The starting design is an 80-residue minibinder that rests its first and third helices against the target, a bacterial plasmid stabilization system protein.

Target: MKWEIIYHKDVDDDLKSVGPSAAKRIIHTINKKLTCEPEKFGVPLSHNLKDFQKLRIGDFRLVYQVFQKKVIVFVLAVGPRRDKEIYRSASDRL

Starting binder: SKKELEELVKELKKEEVKAYNGEGYDPDKLEELFRRTMKAAKKYDPEYADALKDQIKDYAEDVEGNKEKMYKLLEEIEAE

Structure prediction before any mutation:
């Protein structure tokens, strides 16, 4: 089963902020890991993001949701893994 | 087999959801599922095995009360 990857509008700016080399690595990992078995690699989130998962990609973190019926992976946010700012950004985009 | 790994991943995800939601998860069951799934993943899906190490680290940092057990599990995995 091949999953379509859809990005939130603000993710383009997220990827610009991490730099071109990291952005390419993040996109490559998304296309490699999340198009076949998107729930396998991530870890579930809780509270207001309880329908979302997170995936570590080096020093960065991806927040995404899997829509089984539509066969879609929706990428909500990307950011540094340092503290919880990515979760605040993700929550603001709901 | 790969099918066995798929079933272990399903069971692991169910217990992870309970742990992150605080819904009465069993930490010993979760540790055992991490161990069994890692063993199968090293054999049948090494890329997932690498990702699973990261998941164990995330769980140790995100869920209170299991940090020491999870880092001990990571040491055992690296020693093998």
């Amino acid at each position: 089963m091949k999953w379509e990857i859809i990005y939130h509008k603000d993710v383009d700016d997220d990827l610009k902020s991490v730099g071109p080399s990291a952005a390419k690595r993040i996109i490559h990992t998304i296309n490699k890991k999340l198009t076949c078995e998107p729930e396998k690699f991530g870890v579930p989130l809780s509270h207001n993001l309880k329908d979302f998962q997170k995936l570590r990609i080096g020093d960065f973190r991806l927040v995404y949701q899997v829509f089984q019926k539509k066969v879609i992976v929706f990428v909500l946010a990307v950011g540094p893994r340092r503290d919880k700012e990515i979760y605040r950004s993700a929550s603001d985009r709901l | 087999s790969k099918k066995e790994l798929e079933e272990l991943v399903k069971e692991l995800k169910k217990e992870e959801v309970k742990a992150y939601n605080g819904e009465g998860y069993d930490p010993d069951k979760l540790e055992e599922l991490f161990r069994r799934t890692m063993k199968a993943a090293k054999k049948y899906d090494p890329e997932y095995a690498d990702a699973l190490k990261d998941q164990i680290k995330d769980y140790a940092e995100d869920v209170e009360g299991n940090k020491e057990k999870m880092y001990k599990l990571l040491e055992e995995i690296e020693a093998e």

From helix 1, K13 hydrogen-bonds to the backbone of target E39, K40 and G42, while binder E16, V17 and Y20 gather around P44 in a target loop. From helix 3, Y48 and A51 lie against target F41, and binder E47, D58 and D62 form salt bridges with target K32, R61 and K54, respectively.

Nothing here is measured; every structure and outcome is computed. Each variant is compared with the template, the best design so far.

Q: Is the A51D variant predicted to bind the target more strongly?

A: Yes, far more strongly in the prediction, and it becomes the template. Alanine only touches target F41. Aspartate keeps that contact and hydrogen-bonds to the backbone of target G42, while binder Q55 moves a hydrogen bond from target F41 to G42. Satisfying the loop's backbone probably explains the gain.

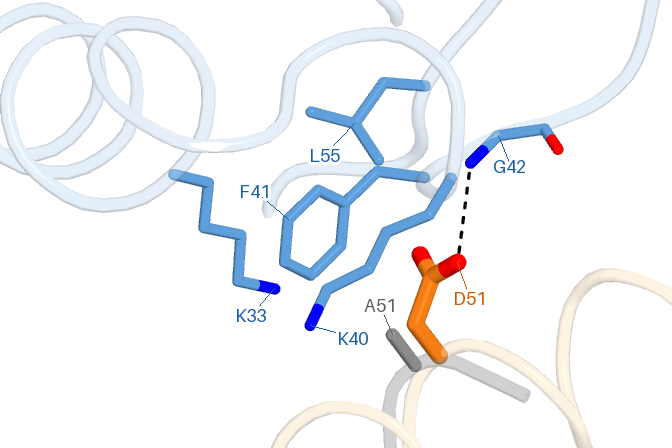
A51D, with the old side chain gray, the new one orange, and target K33, F41 and G42 blue. Here and below, any dashes link polar atoms that lie close in one sampled model; the text follows the consensus of the predictions, so the two can differ.

Q: How should E16Q rank against the template?

A: About level in predicted binding, so E16 stays. Both side chains lie against target P44, which suggests this contact needs no charge.

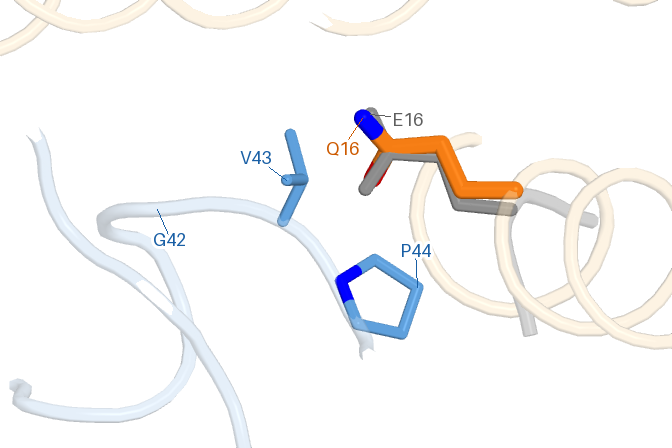
E16Q beside target G42, V43 and P44.

Q: Suppose D62G is introduced. What happens to binding?

A: Predicted binding falls sharply. Glycine gives up the salt bridge to target K54, and binder D58 loses its bridge to target R61. A new pairing of binder D54 with target R56 evidently cannot compensate. Glycine may also loosen the helix.

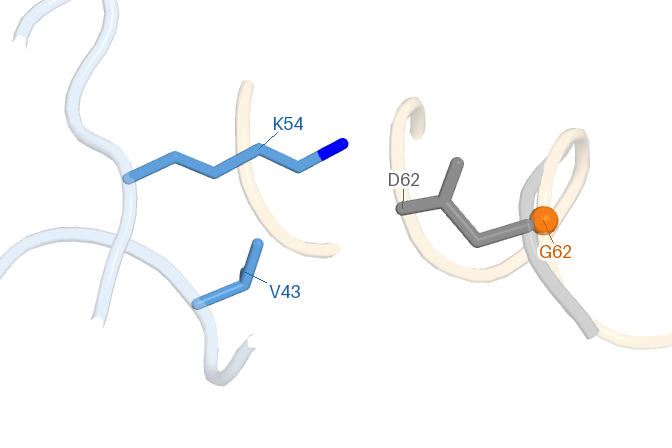
D62G beside target V43 and K54.

Q: Is D58K an upgrade over the template?

A: No, it is predicted to be a large downgrade. In the template, D58 touches target V43 and bridges target R56 and R61. The variant cannot be placed reliably on the target, plausibly because lysine brings a positive charge up to two arginines.

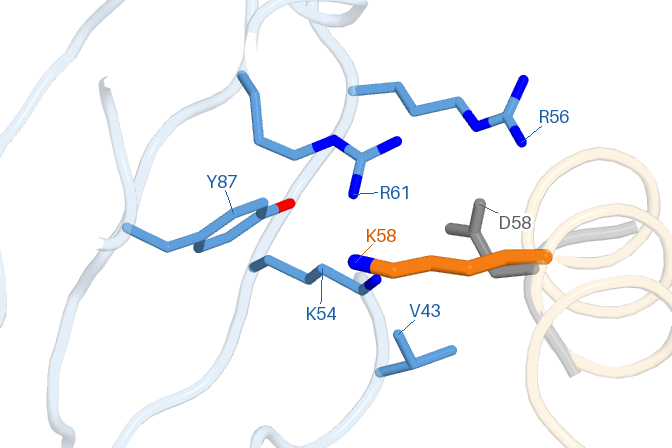
D58K overlaid on the template's pose, near target V43, R56 and R61.

Q: Does N21M improve binding?

A: No, it makes predicted binding much worse. Binder N21 only grazes target L45 and S46, yet methionine leaves the binding arrangement uncertain. Such slight contacts do not explain the loss.

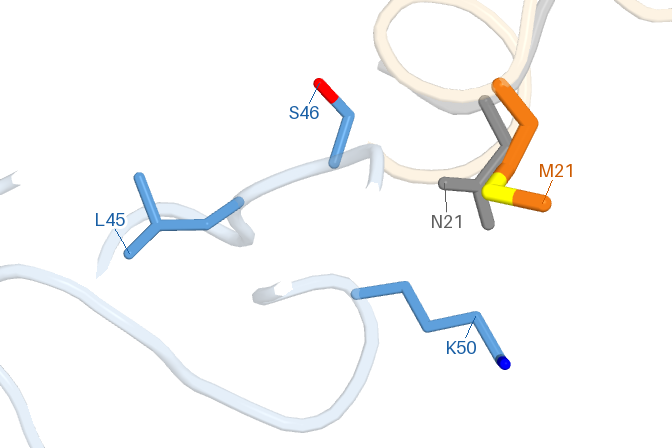
N21M beside target L45, S46 and K50.

Q: Is D58S predicted to bind more strongly?

A: No, weaker binding is expected. Serine still touches target V43 but loses both arginine salt bridges, and binder D54 comes away from target R56. The penalty is smaller than with lysine, as one would expect if removing a useful charge costs less than reversing it.

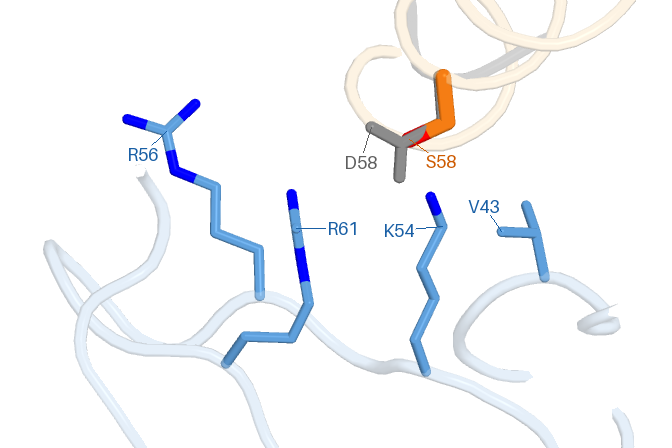
D58S beside target V43, R56 and R61.

Q: Where does D51L rank against the template?

A: Far below it in predicted binding. Leucine's side chain cannot make aspartate's hydrogen bond to target G42, and no dependable placement emerges. Although target F41 is adjacent, hydrophobic bulk seems a poor substitute.

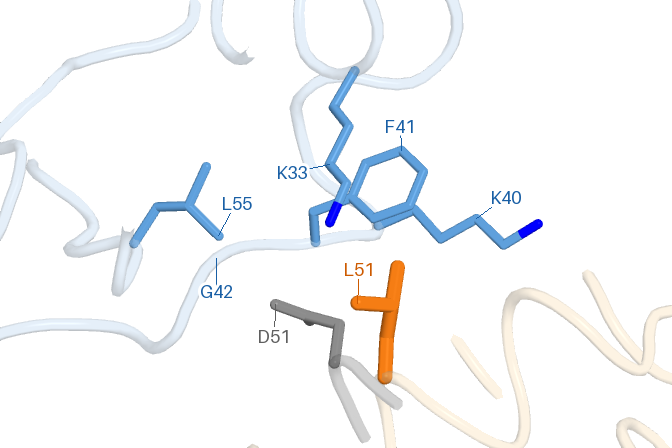
D51L beside target F41, G42 and L55.

Q: What happens to binding with Y20I?

A: It is predicted to drop steeply. Tyrosine covers target V43 and P44, whereas isoleucine sits further along the loop, on P44, L45 and S46. Binder D51 gains a salt bridge to target K33, but binder D51 and Q55 both lose their bonds to target G42, and binder K57 nears the like-charged target R56. The ring may help keep the whole interface aligned.

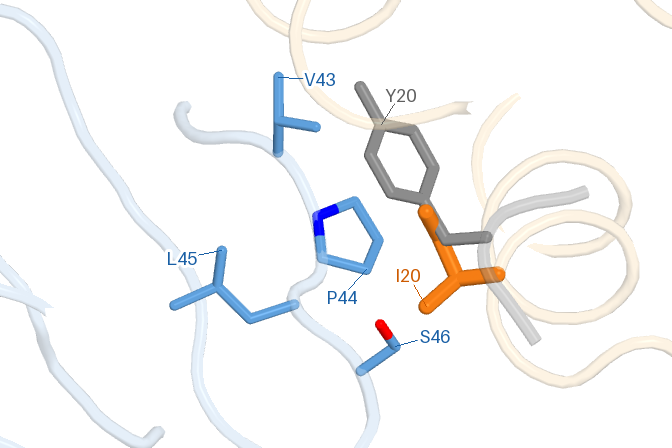
Y20I beside target V43, P44, L45 and S46.

Q: Is D51N an upgrade for binding?

A: No, it is a predicted downgrade. Asparagine stays against target F41 but hydrogen-bonds to that residue's backbone instead of target G42's. Binder Q55 also loses its bond to G42, and binder V9 leaves target K40. Matching aspartate's size is apparently not enough.

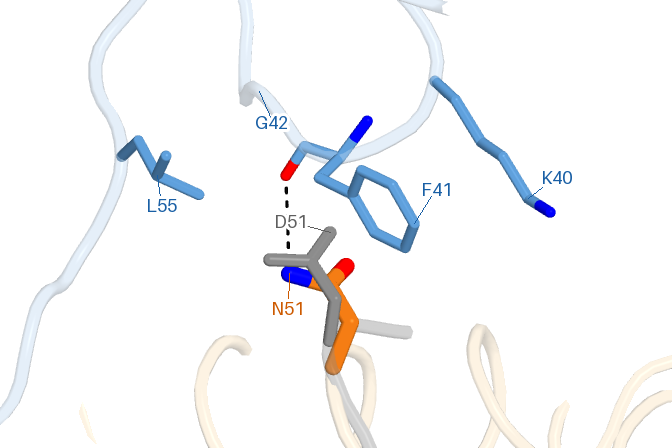
D51N beside target K40, F41 and G42.

Q: Does D51E/D62N improve binding?

A: No, computed binding is far worse. The longer E51 reaches target K33, but neither it nor binder Q55 bonds to target G42. Neutral N62 merely brushes target K54, which now pairs with binder D58. Each mutation removes a polar contact, so either or both could be responsible.

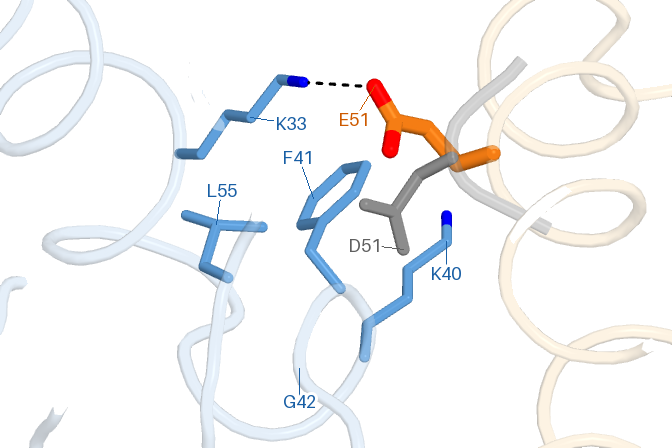
D51E beside target K33, F41 and G42.

Q: Is E47M predicted to bind more strongly?

A: Yes, stronger binding is predicted, and E47M joins A51D in the template. Glutamate forms a salt bridge with target K32 and touches target K33. Methionine gives up the bridge but nestles against both lysines and target F41, while binder D51 gains a bridge to target K33. The lysines' hydrocarbon stems and the ring probably offer a small hydrophobic patch.

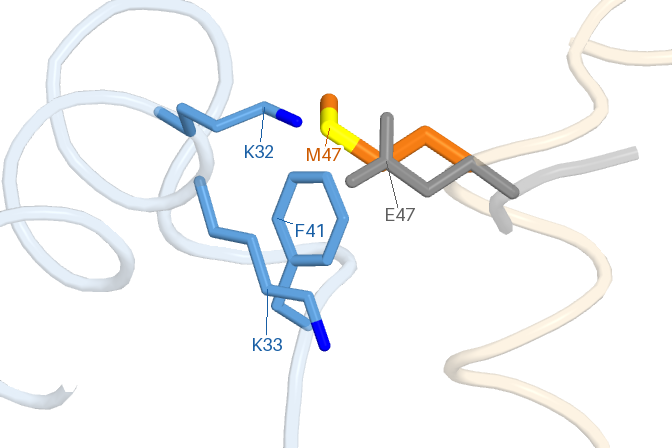
E47M beside target K32, K33 and F41.

Q: How should E16A rank against the template?

A: Far below it in predicted binding. Glutamate rests on target P44, but with alanine the binder finds no convincing position. Since glutamine is tolerated here, the missing ingredient is probably side-chain length more than charge.

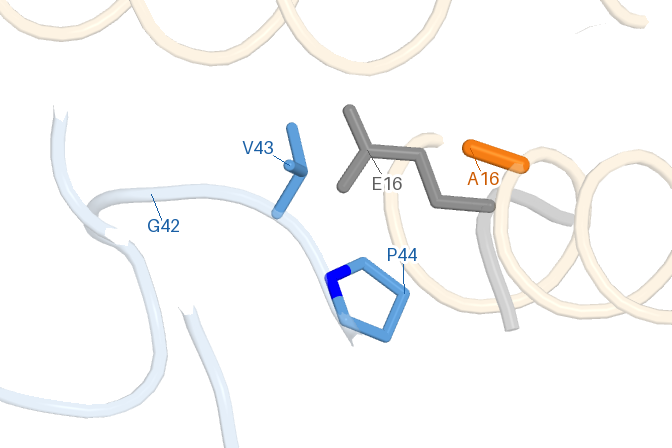
E16A overlaid on the template's pose, near target G42, V43 and P44.

Q: Suppose we introduce V9N/K13G. What happens to binding?

A: Predicted binding decreases greatly. In the template, V9 and K13 both lean on target K40, and K13 hydrogen-bonds to the backbone of target K40 and G42. How the variant would sit is unclear. Glycine removes the side chain that makes those bonds and asparagine makes a hydrophobic position polar, but their effects cannot be separated.

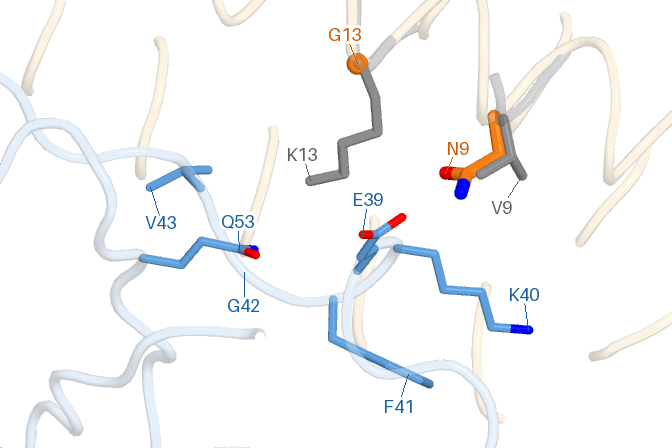
V9N/K13G overlaid on the template's pose, near target E39, K40 and G42.

Q: Is K57Q an upgrade over the template?

A: No, it is predicted to be a sideways move, so the template is unchanged. Lysine lies against target R56, and glutamine hydrogen-bonds to it. The exchange looks favorable, and the contacts do not explain why it brings no clear gain.

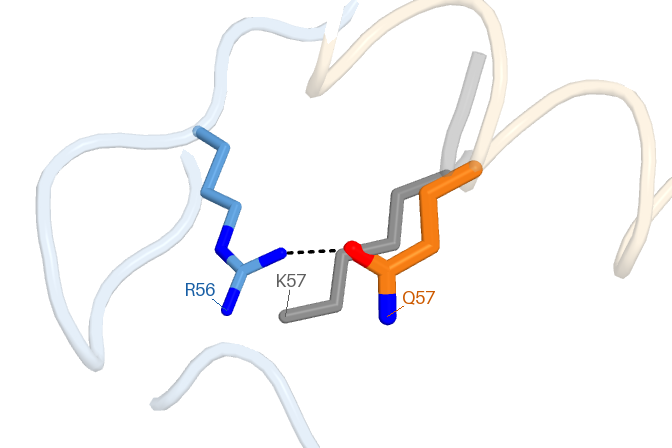
K57Q beside target R56.

Q: Does M47W/D62E improve binding?

A: No, it makes modelled binding worse. Tryptophan still touches target K32 and K33 but loses methionine's contact with target F41, while E62 retains the salt bridge to target K54. The rigid ring may fit less well than a flexible chain, though the longer acid could also carry a cost.

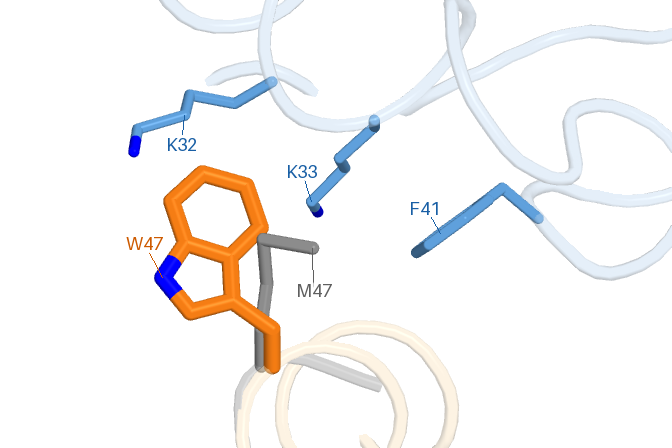
M47W beside target K32, K33 and F41.

Q: Is K13R/K57E predicted to bind more strongly?

A: Yes, it is expected to bind more strongly, and both mutations enter the template. Arginine keeps lysine's bonds to target K40 and G42 and adds hydrogen bonds to target Q53 and the backbone of target E39. E57 replaces a like-charge contact with a salt bridge to target R56, which also gains binder D54 as a partner and loses binder E61. Both changes plausibly help, but neither is tested alone.

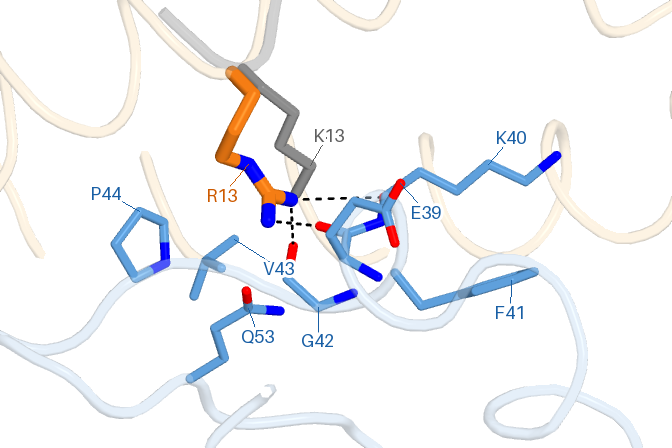
K13R beside target E39, K40, G42 and Q53.

Q: Where does K14A rank against the template?

A: About level in predicted binding, so K14 stays. Neither lysine nor alanine makes a lasting contact with the target, which probably explains the indifference.

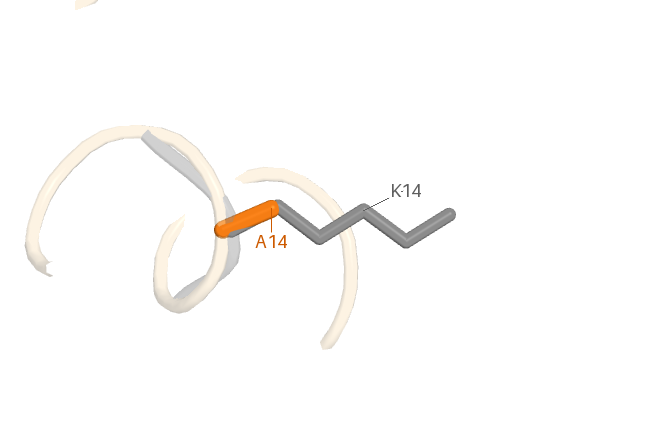
K14A, with no target residue close enough to be drawn.

Q: If Y20T is introduced, what happens to binding?

A: Predicted binding decreases. Threonine touches target L45 in place of tyrosine's V43 and P44, and binder D54 loses its bridge to target R56. New contacts, including binder R13 with target P44 and binder Y59 with target V43, apparently fall short. As with isoleucine, a smaller, branched side chain seems unable to stand in for the ring.

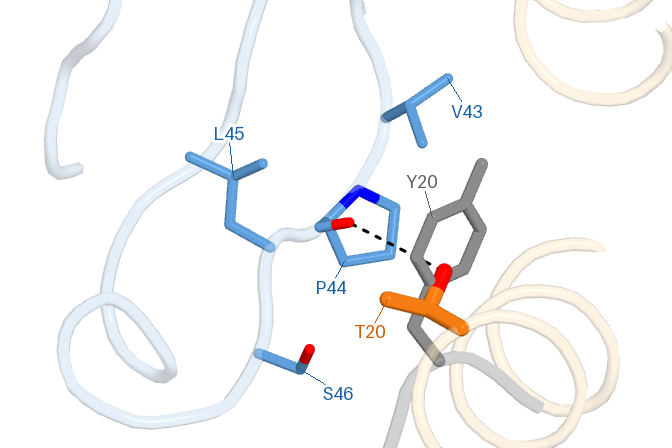
Y20T beside target V43, P44, L45 and S46.

The best design overall carries K13R/E47M/A51D/K57E. It is predicted to bind far better than the starting design, and its interface is modelled with confidence.

Final binder: SKKELEELVKELRKEEVKAYNGEGYDPDKLEELFRRTMKAAKKYDPMYADDLKDQIEDYAEDVEGNKEKMYKLLEEIEAE

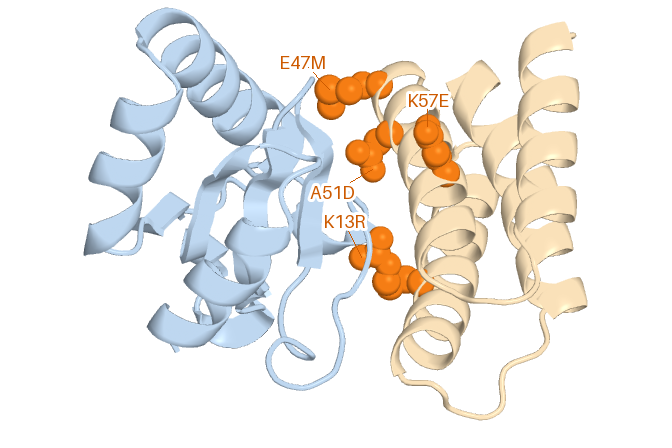
The final complex, with the target pale blue, the binder pale orange, and the side chains that differ from the start as orange spheres.

So what does this target want from a binder? The predictions favor hydrogen bonds to the backbone of its E39 to G42 stretch, supplied by binder R13, D51 and Q55. Position 51 is demanding: aspartate is preferred to alanine, asparagine and leucine. They also favor acids along helix 3, with binder D54, E57, D58 and D62 facing the basic cluster of target K54, R56 and R61. The evidence is clearest for D58 and D62.

Around these polar contacts, the predictions favor close packing: binder M47 and Y48 on target F41, binder Y20 across target V43 and P44, and a side chain as long as glutamate or glutamine at binder position 16. They argue against removing the acid at binder position 58 or 62, placing a positive charge at 58, shrinking 16 or 20, putting methionine at 21, or giving up the side chains at 9 and 13 together.